# Side-chain swaps in a nanobody against a bacterial thiamine-binding domain protein

A tyrosine in a short loop between a helix and a strand marked the site examined on the target, a bacterial thiamine-binding protein domain-containing protein. All structures and binding effects described here were predicted by computation, not measured in a laboratory.

Target sequence: MNANVAIQVLPNVTDDAEVVRIVDEVLDYIKASGYKYYVGPSETSIEGDYEGLMEIVKQCQYIAVKAGCDKVYTYVKITYAPEEKILTIDEKVTKHHQN

Starting nanobody: QVQLQESGGGLVQPGGSLRLSCAASGFDLRLYAMSWVRQAPGEGREWVSDIMPFRGTTYYADSVKGRFTIARDNVKNTLYLLMDSLKSDDTAVYYCARRGYEDSGDSRYSYWGQGTQVTVSS

Predicted structure:
Amino acid sequence: MNANVAIQVLPNVTDDAEVVRIVDEVLDYIKASGYKYYVGPSETSIEGDYEGLMEIVKQCQYIAVKAGCDKVYTYVKITYAPEEKILTIDEKVTKHHQN
Amino acid sequence: QVQLQESGGGLVQPGGSLRLSCAASGFDLRLYAMSWVRQAPGEGREWVSDIMPFRGTTYYADSVKGRFTIARDNVKNTLYLLMDSLKSDDTAVYYCARRGYEDSGDSRYSYWGQGTQVTVSS
Repeated sequence: MNANVAIQVLPNVTDDAEVVRIVDEVLDYIKASGYKYYVGPSETSIEGDYEGLMEIVKQCQYIAVKAGCDKVYTYVKITYAPEEKILTIDEKVTKHHQN
Repeated sequence: QVQLQESGGGLVQPGGSLRLSCAASGFDLRLYAMSWVRQAPGEGREWVSDIMPFRGTTYYADSVKGRFTIARDNVKNTLYLLMDSLKSDDTAVYYCARRGYEDSGDSRYSYWGQGTQVTVSS
């Protein structure tokens, strides 16, 4: 693990119910990616390898547009630590990478 | 629209090998956590192996570690389970599954294939 991302997806639609539906589709994808995540009140934090997290950020935007908006505003905070510590067997997460 | 179709099961002698395939359609395998799960007669479902999206980090149940290999072909959109040194205890229906929205039990997989029977018998 060498990165953390906090992402907020804001679809450019006028109907509040549509905002919620589209954001829920994005959240559903994050959950299905298998990466460890935490859903906050305005943003979702995701942990993992930097390259995978950047792919997840990209896919979240594609999913939002496909779900029903023609423009999405995306706010991303990135913590990047390129010198990943070598983990011992005892420091590894569970054998199932569950949230 | 999402479909998973397993193949490659069959009857094999102890110590033998099989390769299971899972053809995926309606989604890109590269983007999702994928699993193999098996169910022996009269038992609950048992997690076998995971492959994570993108870089494809793999994980295995202790019962199969060193004998089974999960792999993914992103061009063919196909997931594999390479099974070596098969034992009678490996007899089960093997399912490929895509991780879903729930955290526990069978509900943590949103989509399942039909399963493929593996029988290890002399």

Numbering is sequential along each chain, and residues belong to the nanobody unless assigned to the target. Of the three binding loops, CDR1 initially lay against target Y29, A32, E55 and Q59, CDR2 covered the loop tyrosine, target Y35, and its surroundings, and CDR3 reached target D28 and K31. Each mutant was made from, and compared with, the best design so far, called the reference.

## 1. G100L and S107I

In CDR3, G100 only grazed target K31 and A32, and S107 had no lasting contact. With both swaps, predicted binding improved relative to the starting design, and this mutant became the reference. In a shifted pose, L100 packed against target K31 and A32, I107 met target H96, and Y101 gained a backbone hydrogen bond to target K31. Added nonpolar surface probably helped, although neither swap was tested alone.

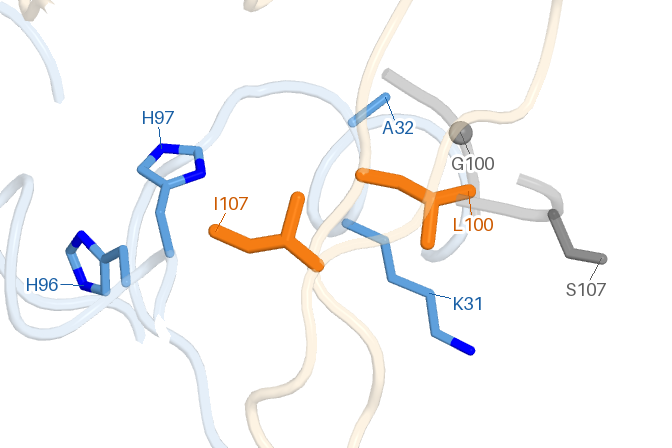
G100L and S107I are shown near target K31, A32, H96 and H97, with old side chains gray, new ones orange and target residues blue. Only one of the repeated predictions is pictured each time, with dashes for its possible hydrogen bonds; the description keeps to bonds found in a majority of the models.

## 2. R55S

R55 in CDR2 formed a salt bridge with target D49. The R55S mutant was predicted to be a better binder than the reference and replaced it. Serine hydrogen-bonded to the same aspartate, the pose shifted, and A33 gained a backbone hydrogen bond to target S33. A small polar residue may have let the backbones settle together more favorably.

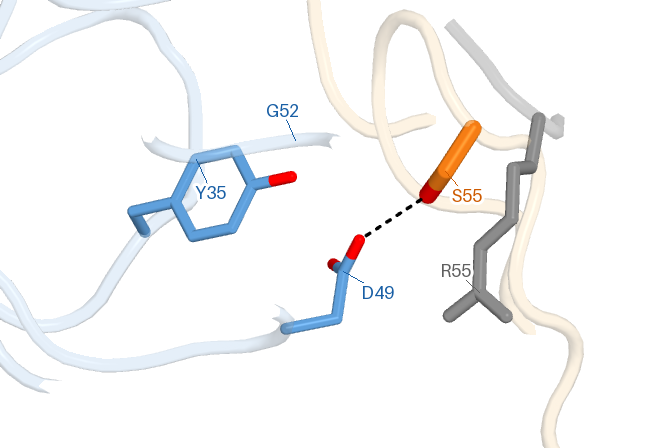
R55S is shown with target Y35, D49 and G52.

## 3. A33G

A33 in CDR1 bonded backbone to backbone with target S33 and rested on target G34. Applied to the reference, A33G strongly disfavored modelled binding. The hydrogen bond survived but the packing did not, suggesting that the methyl group filled a small space or steadied the loop.

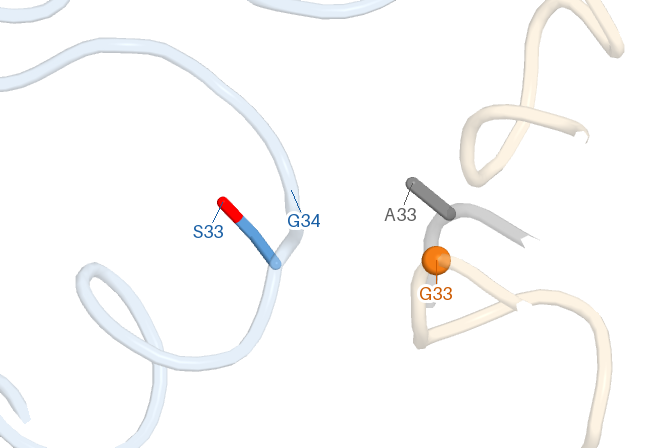
A33G is shown with target S33 and G34.

## 4. S55R and S110D

S55 hydrogen-bonded to target D49, while S110 in CDR3 had no stable partner. After both swaps, the computed affinity was much lower. R55 regained its salt bridge, but hydrogen bonds from A33 to target S33 and from R99 to target G34 disappeared. D110 made no lasting contact. The result fitted the earlier preference for serine, though D110 may have contributed.

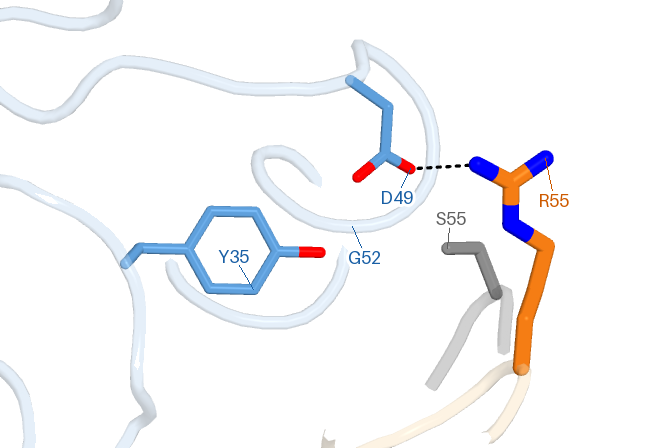
S55R is shown with target Y35, D49 and G52.

## 5. M52R

M52 in CDR2 lay against target Y35. In this binder, M52R sharply reduced predicted binding. Arginine contacted target G34 instead, and the hydrogen bonds made by A33 and S55 were lost, despite new CDR3 contacts. A charged group probably suited the aromatic surface less well than flexible, nonpolar methionine.

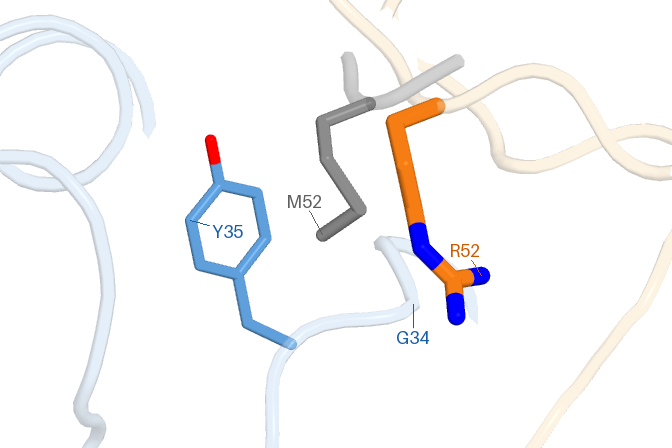
M52R is shown with target G34 and Y35.

## 6. F54T

F54 in CDR2 packed along a target helix at E55, I56 and Q59. For the F54T mutant, binding was predicted to deteriorate severely. No reliable pose emerged. Threonine was presumably too small to replace the ring's broad nonpolar contact.

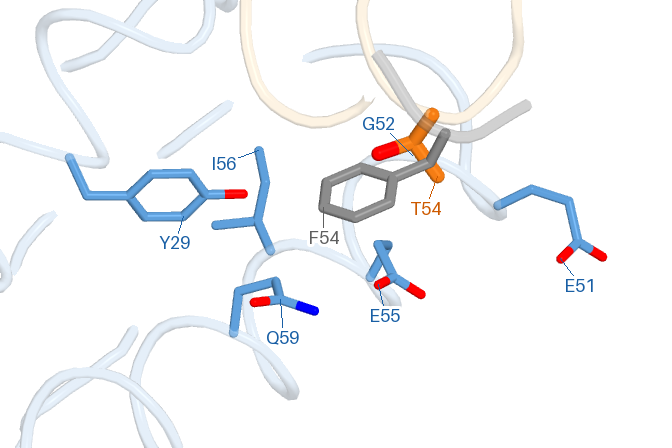
F54T is shown with target Y29, E55, I56 and Q59.

## 7. L31V and Y101I

L31 in CDR1 touched target Y29 and Q59, with a backbone hydrogen bond to the former. Y101 in CDR3 covered target G34, Y35 and K36 and made a backbone hydrogen bond to target Y37. Together the swaps weakened predicted binding relative to the reference. V31 kept leucine's contacts, whereas I101 left target Y35 and K36 for contacts with target K31 and Y37. A33, S55 and R99 lost their previous hydrogen bonds. Reduced coverage of the target loop was a plausible cause, but the swaps were not separated.

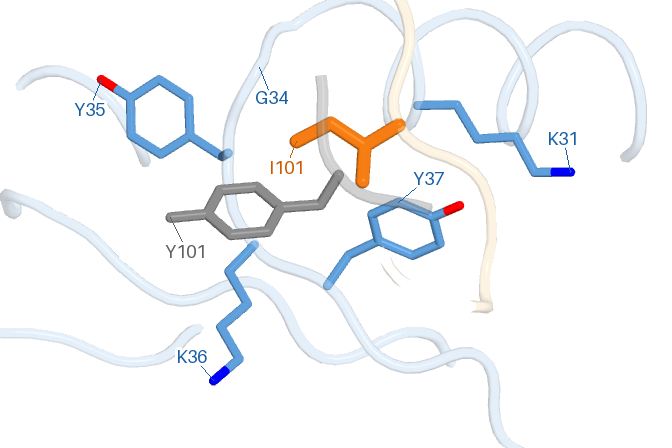
Y101I is shown with target K31, G34, Y35, K36 and Y37.

## 8. E102I

E102 in CDR3 made only glancing contact with target Y37. The E102I mutant was modelled as a worse binder than the reference. Isoleucine was equally peripheral, but neighboring D103 lost its backbone hydrogen bond to target Y37, suggesting an indirect effect on loop shape.

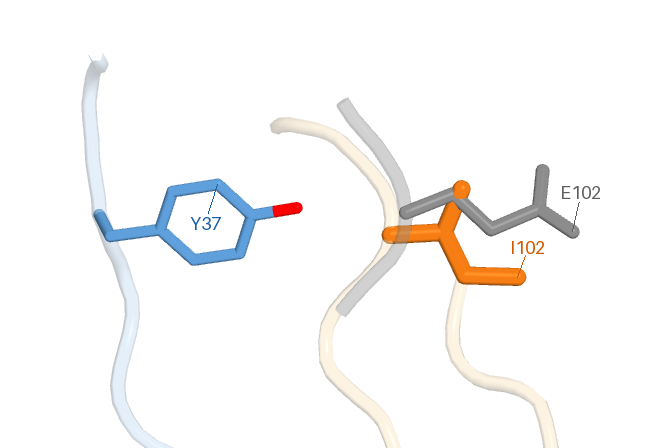
E102I is shown with target Y37.

## 9. Y101F

This swap removed the hydroxyl from the ring that covered target G34, Y35 and K36. Applied to the reference, Y101F was roughly neutral for predicted binding and was not carried forward. Phenylalanine preserved that packing and the backbone hydrogen bond to target Y37, so the hydroxyl appeared dispensable.

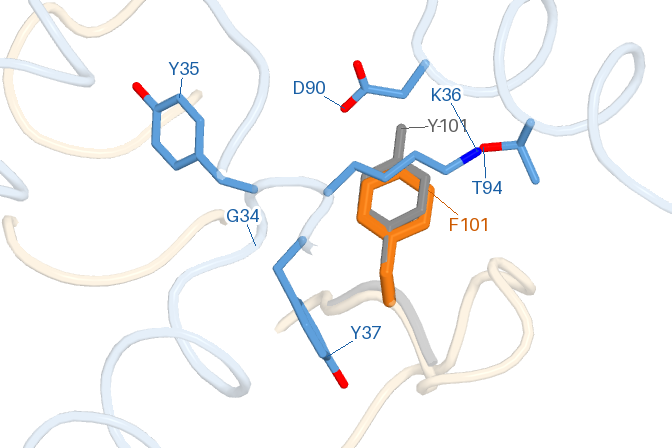
Y101F is shown with target G34, Y35, K36 and Y37, the old binder laid onto the new pose.

## 10. L31Y and Y32E

In CDR1, L31 contacted target Y29 and Q59, and Y32 lay on target Y29 and A32. After both swaps, the expected affinity was far lower. The nanobody could not be placed with confidence. Crowding at position 31, a charge against nonpolar surface at position 32, or both may have been responsible.

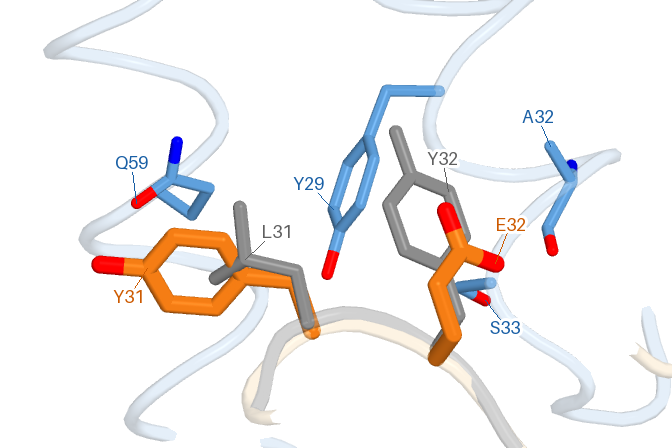
L31Y and Y32E are shown with target Y29, A32, S33 and Q59, the mutant laid onto the earlier pose.

## 11. F54Y and Y101F

F54 rested on target E55, I56 and Q59, and Y101 on target G34 through K36. In this binder, the pair of swaps greatly reduced computed binding. Y54 hydrogen-bonded to target Y29 and left target Q59, the pose shifted, and L31 lost its hold on target Y29. F101 exchanged target G34 for target I89. Because Y101F alone was neutral, the added hydroxyl at position 54 was the likelier cause, perhaps by competing with L31.

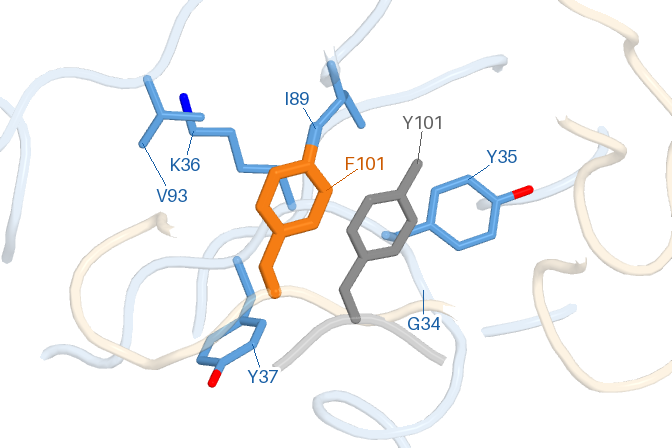
Y101F is shown with target G34, Y35, K36, Y37 and I89.

## 12. R30Y and A33G

R30 in CDR1 only brushed target E55, while A33 engaged target S33 and G34. For this mutant, modelled binding deteriorated sharply, and no dependable pose was found. A33G alone had already caused a large loss, leaving the effect of R30Y unresolved.

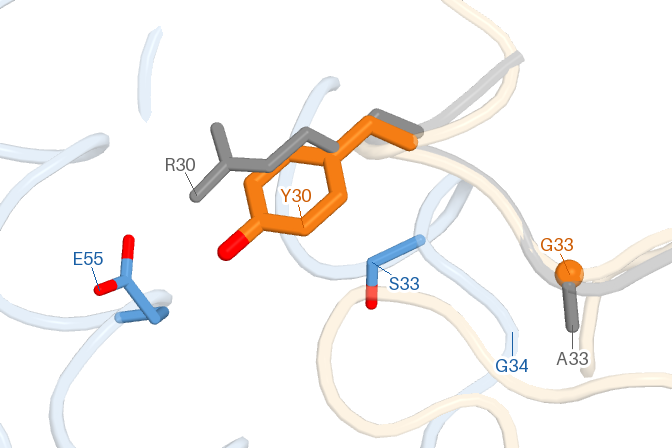
A33G and R30Y are shown with target S33, G34 and E55.

## 13. F54R and R99K

F54 packed against target E55, I56 and Q59, and R99 in CDR3 hydrogen-bonded to the backbone of target G34. With both swaps, predicted binding weakened greatly relative to the reference. The pose was too uncertain to assign contacts. Losing the ring probably mattered, as with F54T, although lysine may also have failed to reproduce the bond from R99.

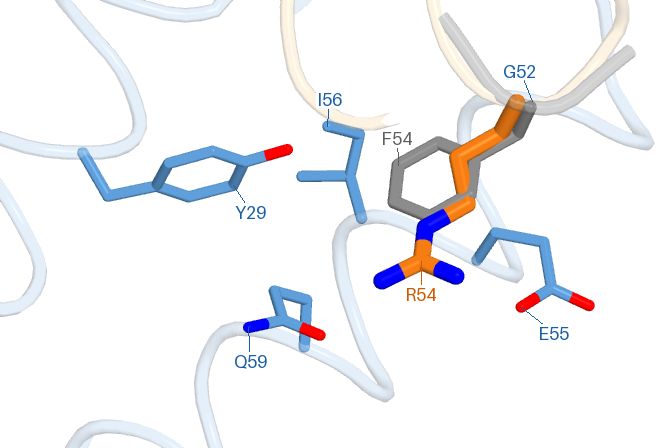
F54R is shown with target Y29, E55, I56 and Q59, the mutant laid onto the earlier pose.

## 14. L31P

L31 spanned target Y29 and Q59. The L31P mutant was predicted to be a worse binder than the reference. In a shifted pose, proline kept the packing and backbone hydrogen bond with target Y29 but no longer reached target Q59. Its shorter reach or rigid backbone may have accounted for the loss.

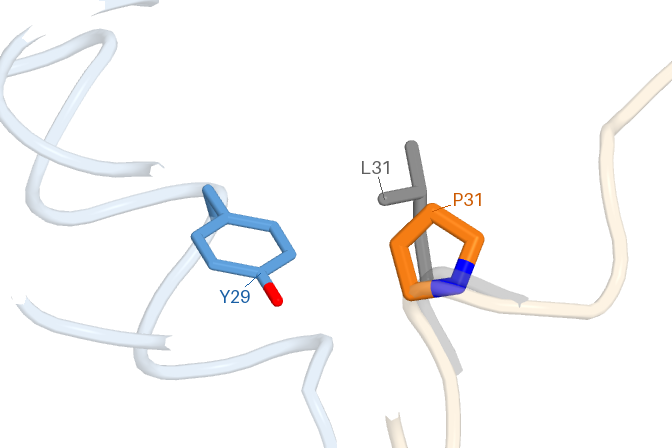
L31P is shown with target Y29, the old binder laid onto the new pose.

## 15. A33N

A33 sat against target G34 and bonded to the backbone of target S33. Applied to the reference, A33N strongly disfavored predicted binding. Asparagine retained both interactions, so the contacts did not explain the result. Taken with A33G, it suggested a position closely fitted to alanine.

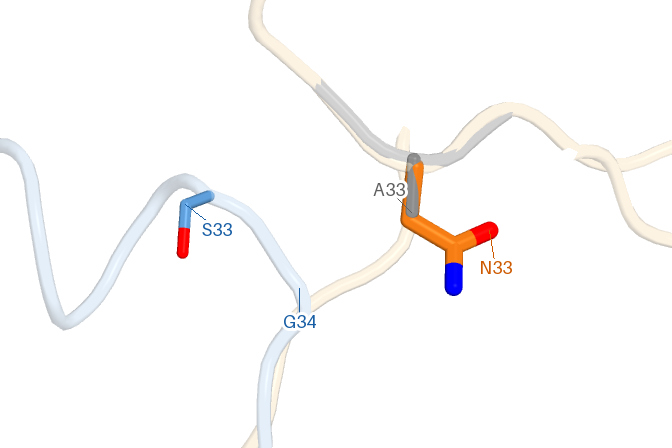
A33N is shown with target S33 and G34, the old binder laid onto the new pose.

## 16. M52F and S55Y

M52 touched target Y35, and S55 hydrogen-bonded to target D49. After both swaps, the modelled affinity was much lower. F52 stayed on target Y35, but Y55 gave up the hydrogen bond and lay against target E51. The pose moved, and R99 lost its bond to target G34. Added bulk at either position may have displaced the loops.

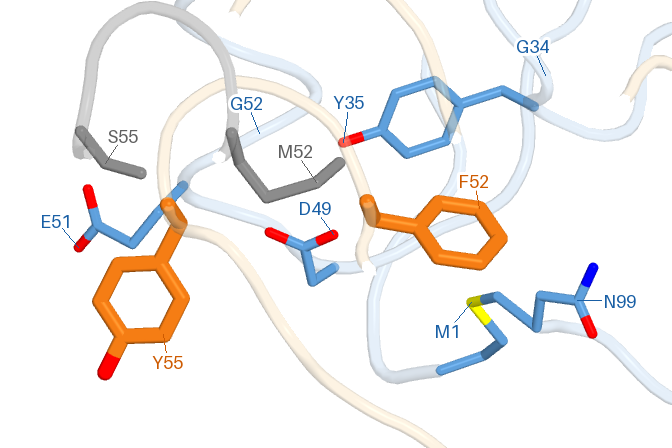
S55Y and M52F are shown with target G34, Y35, D49 and E51.

## 17. Y32I

Y32 packed against target Y29 and A32. In this binder, Y32I markedly reduced predicted binding. Isoleucine touched target A32 and S33, and neither it nor L31 packed against target Y29 any longer. The aromatic ring probably supported its neighbor's contact as well as making its own.

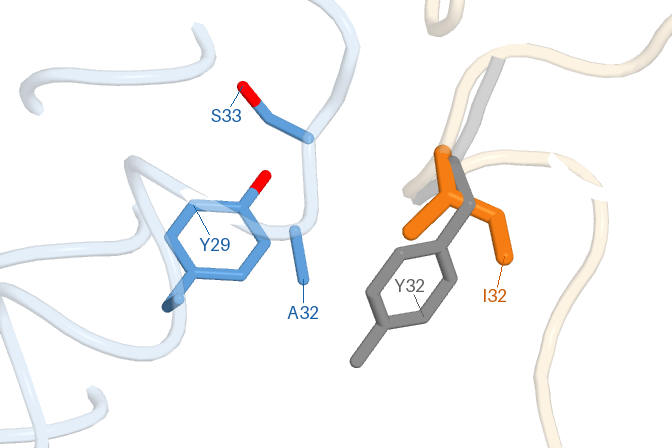
Y32I is shown with target Y29, A32 and S33.

## 18. P53W and R99T

P53 in CDR2 rested on target Y35, and R99 bonded to the backbone of target G34. For this mutant, binding was expected to deteriorate severely. No trustworthy pose was obtained. Tryptophan may have been too large or threonine too short, but their effects could not be distinguished.

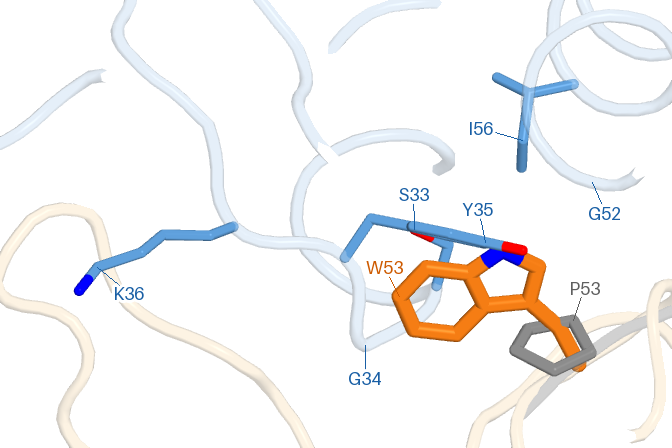
P53W is shown with target S33, G34, Y35 and I56, the mutant laid onto the earlier pose.

## The best design and the target's preferences

The best design was mutant 2, carrying G100L, S107I and R55S. Its predicted binding was far better than that of the starting nanobody, and its interface was modelled with moderate confidence.

Final sequence: QVQLQESGGGLVQPGGSLRLSCAASGFDLRLYAMSWVRQAPGEGREWVSDIMPFSGTTYYADSVKGRFTIARDNVKNTLYLLMDSLKSDDTAVYYCARRLYEDSGDIRYSYWGQGTQVTVSS

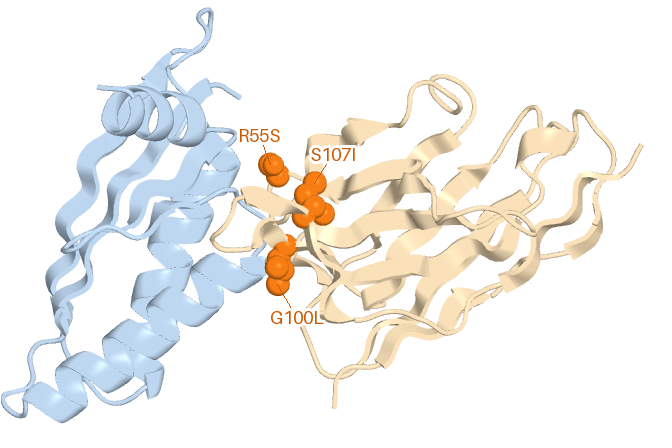
The final complex is shown with the target pale blue, the binder pale orange and the side chains that differ from the start as orange spheres.

The predictions favored nonpolar packing on the target helices: leucine at 31 and an aromatic ring at 32 against target Y29, and phenylalanine at 54 against target E55, I56 and Q59. Around the target's S33 to K36 segment, they favored alanine at 33, methionine at 52 and either tyrosine or phenylalanine at 101. Opposite target D49, a small hydrogen-bonding serine at 55 was preferred to a salt bridge.

L100 and I107 were favored as a pair, although only L100 still contacted the target, at A32. P53 on target Y35, R99 on target G34, and D103, with a salt bridge to target K31 and hydrogen bonds to target Y37, completed the interface but were never swapped alone.

The predictions argued against shrinking or enlarging A33, placing proline at 31, removing the rings at 32 or 54, adding a hydroxyl at 54, putting arginine at 52 or 55, and replacing E102 with isoleucine.